# Reading a nanobody interface, one side chain at a time

The target was a HEAT repeat-containing protein from Pseudomonas: MMNYQAPQPYNKRALEKAFASRDVKSICEALVSVALNDPDWRWAQSKCLEFLRNESPDVRGLAATCLGHIARIHRQLDKEKVLIALREHLDDNIISGQIADALDDIDMFLR

The starting binder was a 120-residue nanobody: QLQLVESGGGLVQAGGSLRLSCTASGRSIEMGWFRQGPGKEREFVARIDLVFGFTYYADSVKGRFTISRDNAKNTLYLQMNSLKSEDTAVYYCAALSFSSSGRYELYISWGKGTRVTVSS

The predicted pose of the binder on its target:
């Protein structure tokens, strides 16, 4: 997908700093930003997959939701890889709703 | 729930300029503008990531419209220059925020819209 933004700099450095932190709020804000705004869906996917294994259920749940957003926005992601990762969390009763929603989004938008 | 109030719409001649404002009742992580022209579906215009500063524009407005925010006033702006008749629409402010539930669930809020009419 081509980036059609006006000449405003895309600042990945701030996102990378947030992802490197141990701060739940910062990580969650970065996940939302990258999933919704980054034209590089492969990088956005990789961050969501990484944080799907985070120790915080808030981070894990949002990472799953954001994988659904990537599917909706880009109509593209590594479907088999993402489905495998999401299905590993089907028995995580804290985030099971967010896992189910992400699976539904992927099925809907990547048919 | 976040409340959004748009203002600044009106009648303007083609080639003119207009600035829309959207005042939010609270903080959000992303805000944007959408518009709905006569007989058309609502379409994306511009958005801004309020945490990291990332901006995005629809191709039809790129170079003519500028999205910005005044954090002190909790107000989103859309500066519209070189207006065309096809820019005639109701313009809606939207905001994306985390719920207060502590689960970091996302909610989108919409304003009621402000009308822009561009005459030739």
């Amino acid at each position: 997908m081509m980036n059609y933004q006006a000449p405003q700099p895309y600042n990945k450095r701030a996102l990378e700093k947030a992802f490197a932190s141990r701060d739940v709020k910062s990580i969650c804000e970065a996940l939302v930003s990258v999933a919704l705004n980054d034209p590089d869906w492969r990088w956005a996917q990789s961050k969501c997959l990484e944080f799907l294994r985070n120790e915080s259920p808030d981070v894990r749940g949002l990472a799953a939701t954001c994988l659904g957003h990537i599917a909706r926005i880009h109509r593209q992601l590594d479907k088999e890889k993402v489905l495998i990762a999401l299905r590993e969390h089907l028995d995580d009763n804290i985030i099971s709703g967010q896992i189910a929603d992400a699976l539904d989004d992927i099925d809907m938008f990547l048919r | 729930q976040l409340q959004l109030v748009e203002s600044g719409g009106g009648l303007v001649q083609a080639g003119g300029s207009l600035r829309l404002s959207c005042t939010a009742s609270g903080r959000s992580i992303e805000m944007g503008w959408f518009r709905q022209g006569p007989g058309k579906e609502r379409e994306f215009v511009a958005r801004i990531d309020l945490v990291f500063g990332f901006t995005y524009y629809a191709d039809s407005v790129k170079g003519r419209f500028t999205i910005s925010r005044d954090n002190a006033k909790n107000t989103l702006y859309l500066q519209m220059n070189s207006l065309k008749s096809e820019d005639t629409a109701v313009y809606y402010c939207a905001a994306l925020s985390f719920s207060s539930s502590g689960r970091y669930e996302l909610y989108i809020s919409w304003g009621k819209g402000t009308r822009v009419t561009v005459s030739s």

The site combined a helical surface, including target residues A14 to A18, V24 to N37, D58 and L62, with the target's N-terminal loop. Residues are numbered sequentially along each chain, not by an antibody scheme. Every structure and binding outcome here was computed, and none was measured in an assay.

Each candidate carried one replacement and was compared with the template, the best design up to that point.

## 1. F54S

The predicted outcome of F54S was a large loss of binding. The binder's F54 had rested against target Y10 and N37. With a small, polar serine in place of the ring, the nanobody could not be placed reliably on the target, so the starting design remained the template.

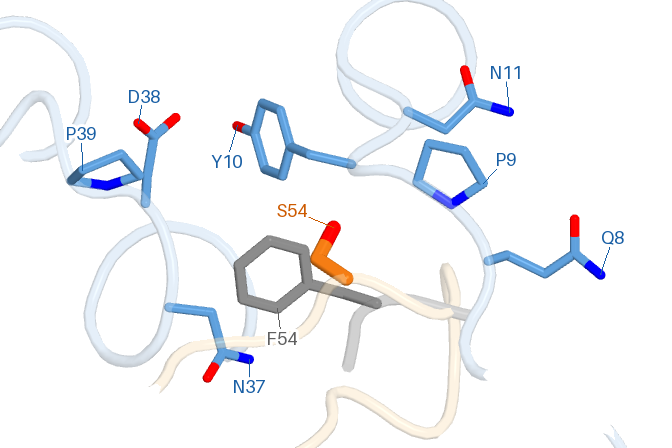
F54S near target Q8, Y10 and N37, with the old side chain in gray, the new one in orange and target residues in blue. The close-ups each come from a single predicted structure, whose polar contacts are dashed; the description keeps to bonds found in a majority of the models.

## 2. I29L

For I29L, the modelled change in binding was an increase. Isoleucine had touched target V32, while leucine reached both V32 and E29. Leucine branches farther from the backbone, which may have suited this helix better. Although the binder's R103 lost its hydrogen bond to the backbone of target I94, this candidate became the template.

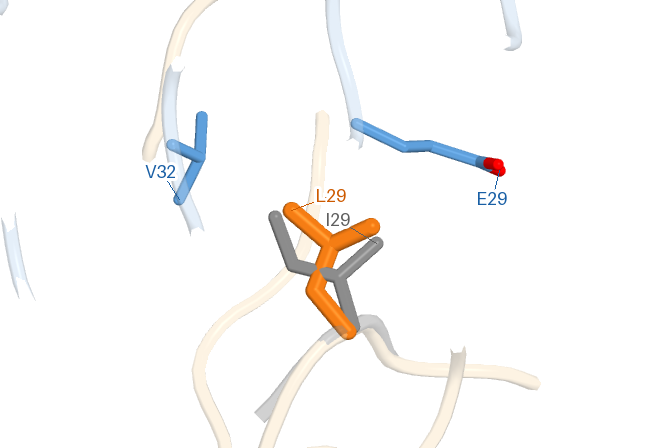
I29L beside target E29 and V32.

## 3. F52M

Owing to F52M, the complex was predicted to weaken sharply. Phenylalanine had nestled among target A14, L15, A18, E29, A30 and S33, whereas the methionine candidate had no dependable pose. Methionine is also hydrophobic, but its flexible chain was probably a poor substitute for a broad, rigid ring. F52 stayed.

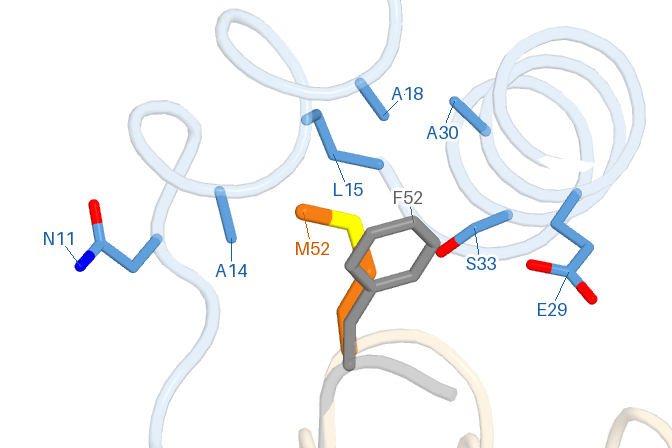
F52M laid onto the earlier design's pose, among target A14, L15, A18, E29, A30 and S33.

## 4. Y56V

Y56V brought no real change in predicted binding. Tyrosine had leaned on target N37 and hydrogen-bonded to its backbone, while valine only grazed it. Elsewhere, binder Y77 met target M2 and binder R103 regained its bond to target I94, perhaps offsetting the loss. The template kept Y56.

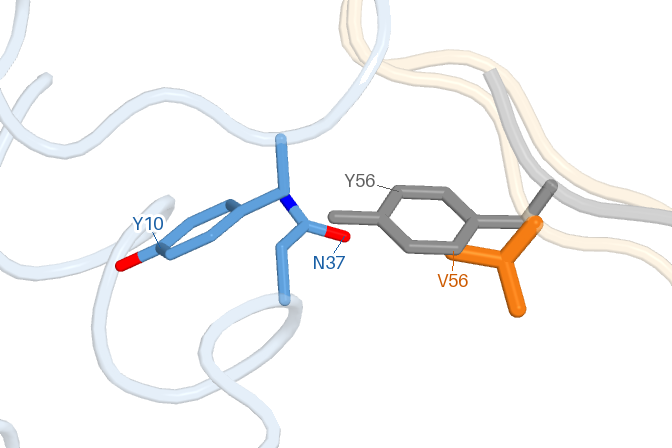
Y56V with target Y10 and N37.

## 5. T55V

Computed binding increased with T55V. Valine resembles threonine in shape but has a methyl in place of the hydroxyl. It kept the contact with target P7 and gave up a backbone hydrogen bond with target Q8.

That glutamine instead gained a hydrogen bond from the backbone of binder F52 and a contact with binder F54, and the bond from binder R103 to target I94 returned. A nonpolar neighbor for the proline may have helped the loop settle. T55V joined I29L in the template.

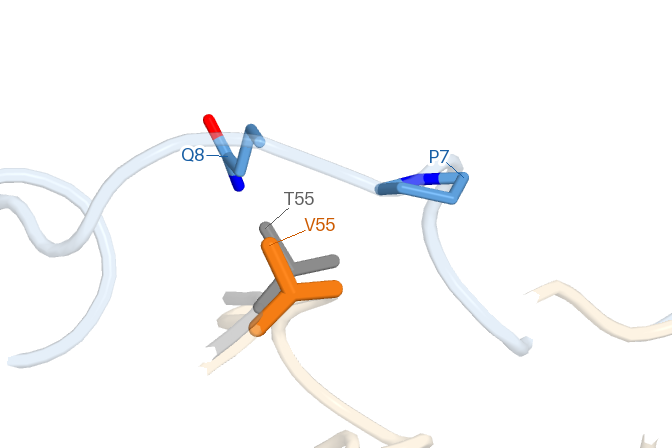
T55V next to target P7 and Q8.

## 6. L50S

With L50S, the modelled complex weakened. Leucine had lain against target Y4 and shared a backbone hydrogen bond with target Q5, but serine only brushed the two. The shorter side chain probably gave this end of the target too little support, despite a new contact between binder F54 and target A14. L50 was retained.

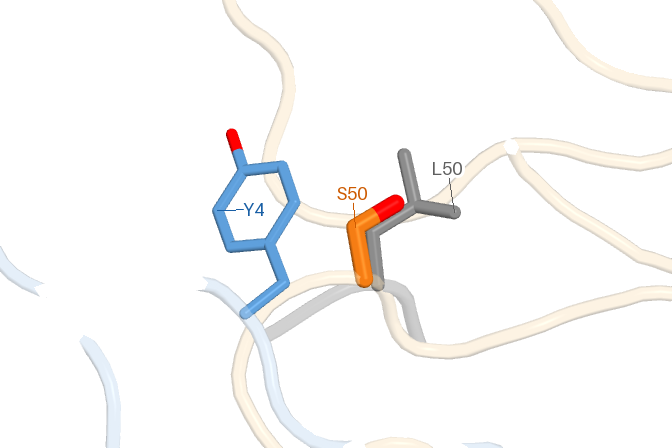
L50S beside target Y4.

## 7. Y104G

The result of Y104G was a steep loss of predicted binding. Tyrosine had covered target V24, K25, C28 and D58. Glycine left no side chain to span that patch, and no trustworthy pose emerged. The replacement was dropped.

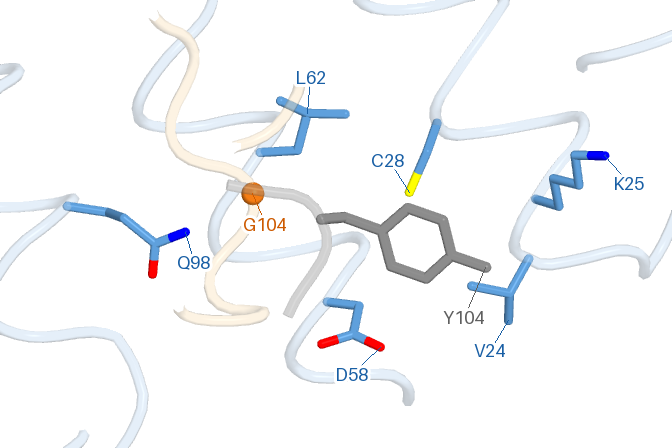
Y104G with target V24, K25, C28 and D58.

## 8. F52H

For F52H, the expected change in binding was a large decrease. Histidine preserved the backbone hydrogen bond to target Q8 and still touched target L15 and E29, but lost A14, A18, A30 and S33. Its smaller, more polar ring seemed ill suited to an alanine-rich hollow, and the template was unchanged.

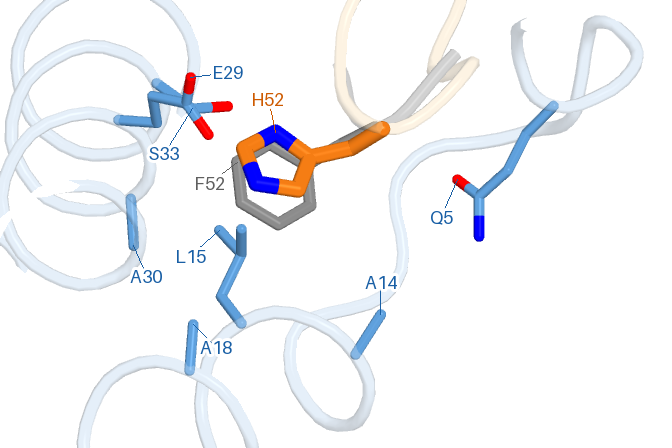
F52H among target A14, L15, A18, E29, A30 and S33.

## 9. Y104N

Y104N greatly weakened the predicted complex. Asparagine merely skimmed target C28, D58 and L62, leaving behind tyrosine's contacts with target V24 and K25. Binder F98 also lost touch with target E29. Like glycine, a short amide apparently could not replace the ring's broad surface, so Y104 stayed.

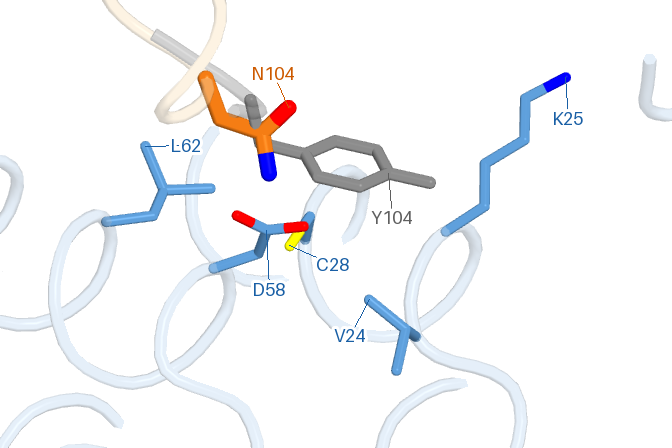
Y104N near target V24, K25, C28, D58 and L62.

## 10. F54L

The computed outcome of F54L was a large loss of binding. In this template, phenylalanine contacted target Q8, P9, Y10, N11, L15 and N37, of which leucine kept only N37. The pose shifted, and binder F52 and G53 lost their backbone hydrogen bonds to target Q8. Hydrophobic character alone seemed insufficient here, and the candidate was set aside.

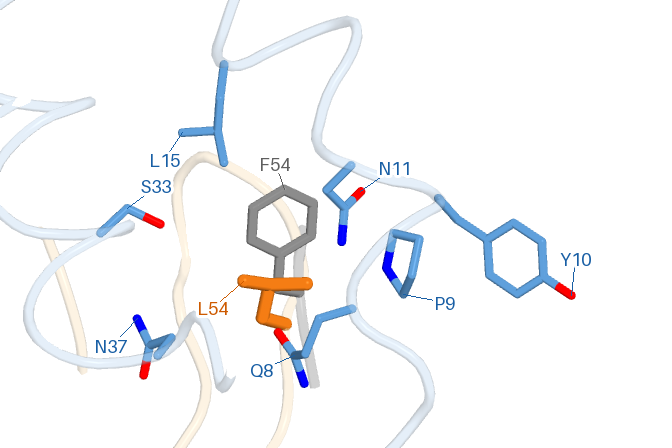
F54L with target Q8, P9, Y10, N11, L15 and N37.

## 11. F52V

Predicted binding decreased with F52V. Valine touched only target Y10 and L15, abandoning most of the hollow that phenylalanine had filled. The nanobody shifted, losing hydrogen bonds to target Q8 while its R27 formed a salt bridge with target E29. That new pairing may have softened the loss, but F52 remained.

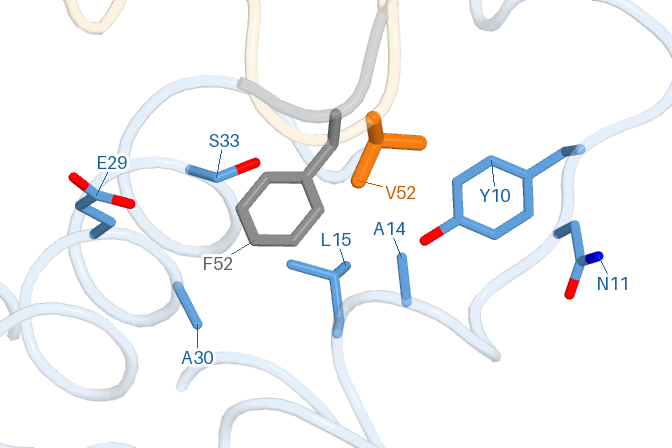
F52V near target Y10, A14, L15, E29 and S33.

## 12. L50Y

Owing to L50Y, the modelled complex weakened. Tyrosine made no lasting contact with the target, forfeiting leucine's packing against target Y4 and its backbone bond with target Q5. Together with the serine result, this suggested that a medium-sized aliphatic side chain fitted here. The template kept leucine.

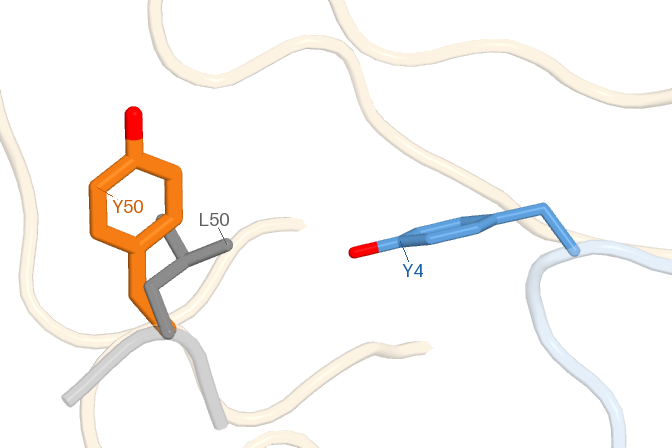
L50Y beside target Y4.

## 13. F54G

F54G produced a gain in predicted binding. The ring's contacts disappeared, the pose shifted, and glycine formed a backbone hydrogen bond with target Q8. Binder F52 and G53 released Q8, and F52 paired with the backbone of target N11 instead. Binder L29 touched target E29, while binder E30 gained a hydrogen bond to target N37 and binder Y56 lost one.

Serine had fared badly here, albeit in an earlier template, so small size alone was an unlikely explanation. Glycine's unusual backbone freedom may have allowed the new arrangement. F54G was carried forward with I29L and T55V.

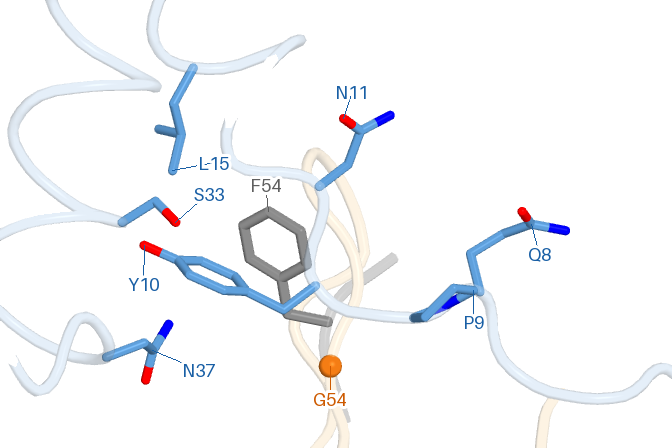
F54G with target Q8, P9, Y10, N11, L15 and N37.

## 14. L106F

For L106F, the computed change in binding was a large decrease. Phenylalanine kept leucine's contacts with target V32 and L62 and added target H69, while binder V51 came away from target E29. Crowding was possible, but the contacts did not explain so large a drop. L106 stayed.

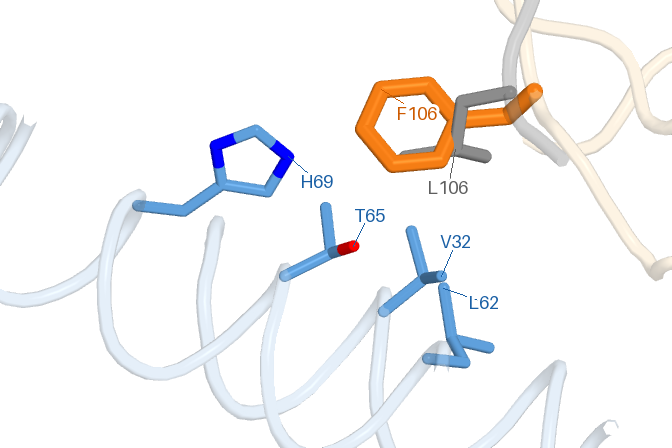
L106F among target V32, L62, T65 and H69.

## 15. F52L

With F52L, the complex was expected to be far weaker. Leucine reached target Y10, A14, L15 and S33, but missed A18, E29 and A30 and lost the backbone bond with N11. Binder G54 also let go of target Q8, and binder I48 and V55 left target P7. A poor fit in the hollow may have unsettled the neighboring loop, and the candidate was not kept.

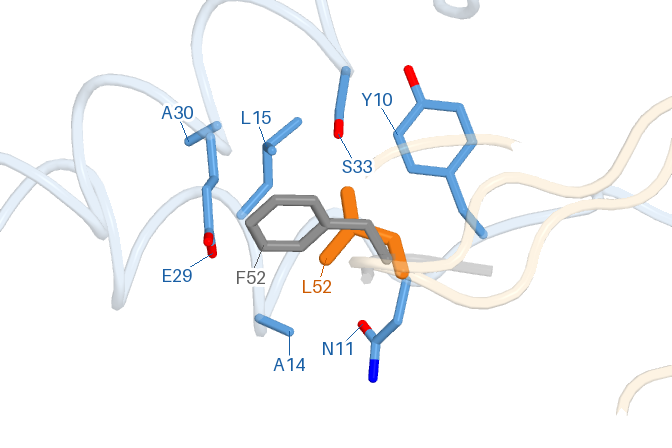
F52L near target Y10, N11, A14, L15, E29, A30 and S33.

## 16. D49L

The outcome of D49L was essentially unchanged predicted binding. Aspartate had hydrogen-bonded to target S33 and N37, whereas leucine rested against target Y10 and N37. Packing apparently made up for the polar contacts, and the template retained D49.

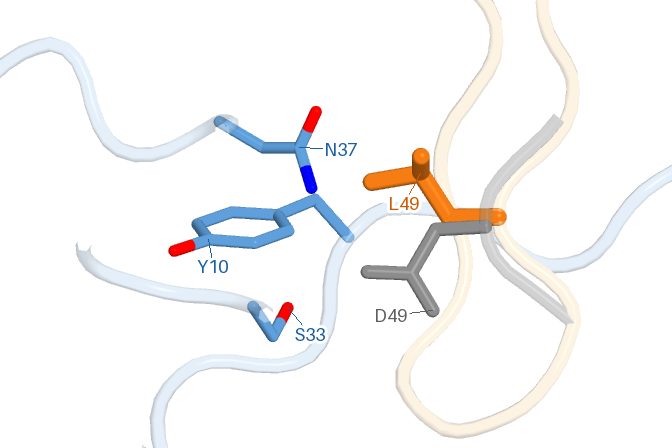
D49L with target Y10, S33 and N37.

## 17. D49S

Modelled binding showed no real change with D49S. Serine kept the hydrogen bond to target N37 but not the one to target S33, and binder E30 picked up a contact with target L36. Neither the negative charge nor the lost bond appeared essential. The template stayed as it was.

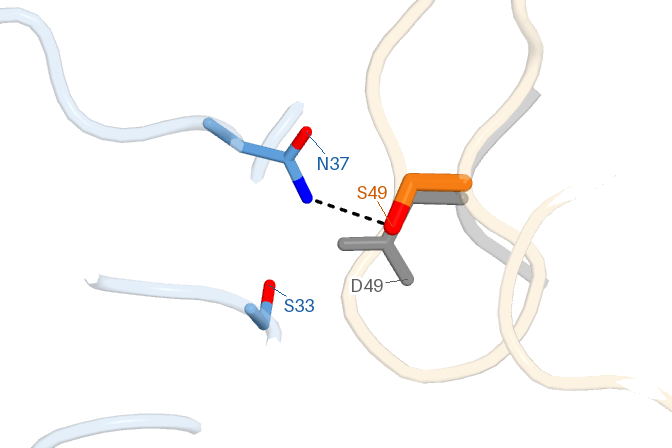
D49S beside target S33 and N37.

## 18. F52W

F52W weakened the predicted complex. Tryptophan preserved all of phenylalanine's contacts and added a hydrogen bond to the backbone of target E29. However, binder L29 lost target V32 and binder S68 lost target Y4. The larger ring may have fitted at the expense of packing elsewhere, so F52 was kept.

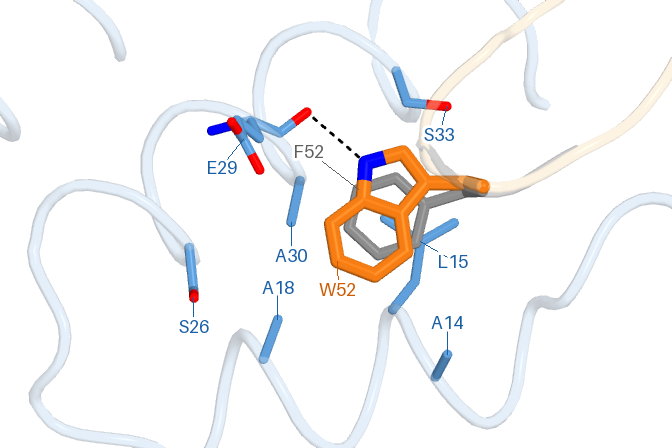
F52W among target A14, L15, A18, E29, A30 and S33.

## 19. G54Y

The predicted result of G54Y was a loss of binding. Tyrosine traded glycine's backbone bond with target Q8 for contacts with target Y10, L15, S33, N37 and D38, including a hydrogen bond to D38. Meanwhile, binder L29, V51 and S68 parted from target V32, E29 and Y4, respectively. Those losses probably outweighed the local gains, and G54 remained.

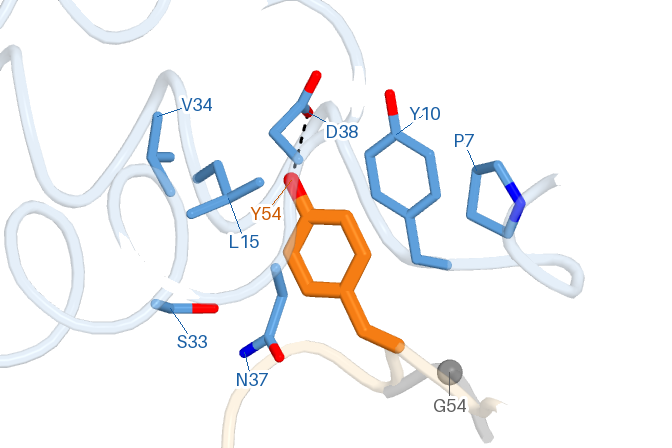
G54Y with target Y10, L15, S33, N37 and D38.

## The final design

The best design was I29L + F54G + T55V, which had a confidently modelled interface and was predicted to bind far better than the start: QLQLVESGGGLVQAGGSLRLSCTASGRSLEMGWFRQGPGKEREFVARIDLVFGGVYYADSVKGRFTISRDNAKNTLYLQMNSLKSEDTAVYYCAALSFSSSGRYELYISWGKGTRVTVSS

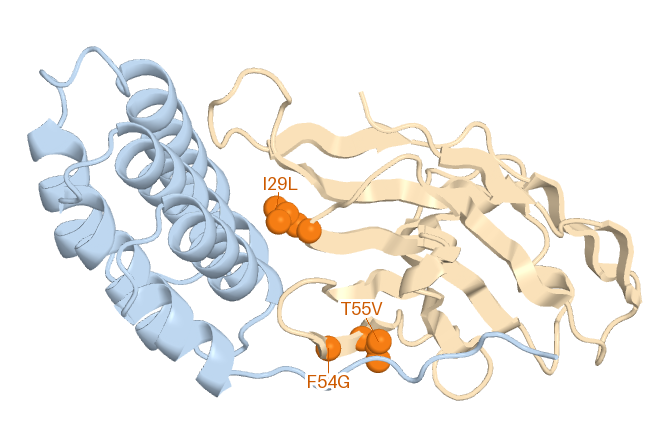
The whole final complex, with the target in pale blue, the binder in pale orange and the side chains that differ from the start as orange spheres.

## What this target wants from a binder

The predictions favored two aromatic anchors on the helices: binder F52 in the hollow around target L15 and A30, and binder Y104 across target V24, K25, C28 and D58. Every replacement tried at either position fared worse. Around target V32, they preferred leucine at binder positions 29 and 106, alongside binder F98, which was never varied.

Along the target's N-terminal loop, they favored leucine at binder position 50, valine at 55 and glycine at 54, with backbone hydrogen bonds to target Q8 and N11. Binder positions 49 and 56, near target N37, tolerated the alternatives tried.

The predictions argued against shrinking either anchor, putting serine or leucine at binder position 54, or adding bulk at binder positions 50, 52 and 106. A larger side chain could touch more of the target and still lower predicted binding, so each new contact had to be weighed against what the rest of the interface gave up.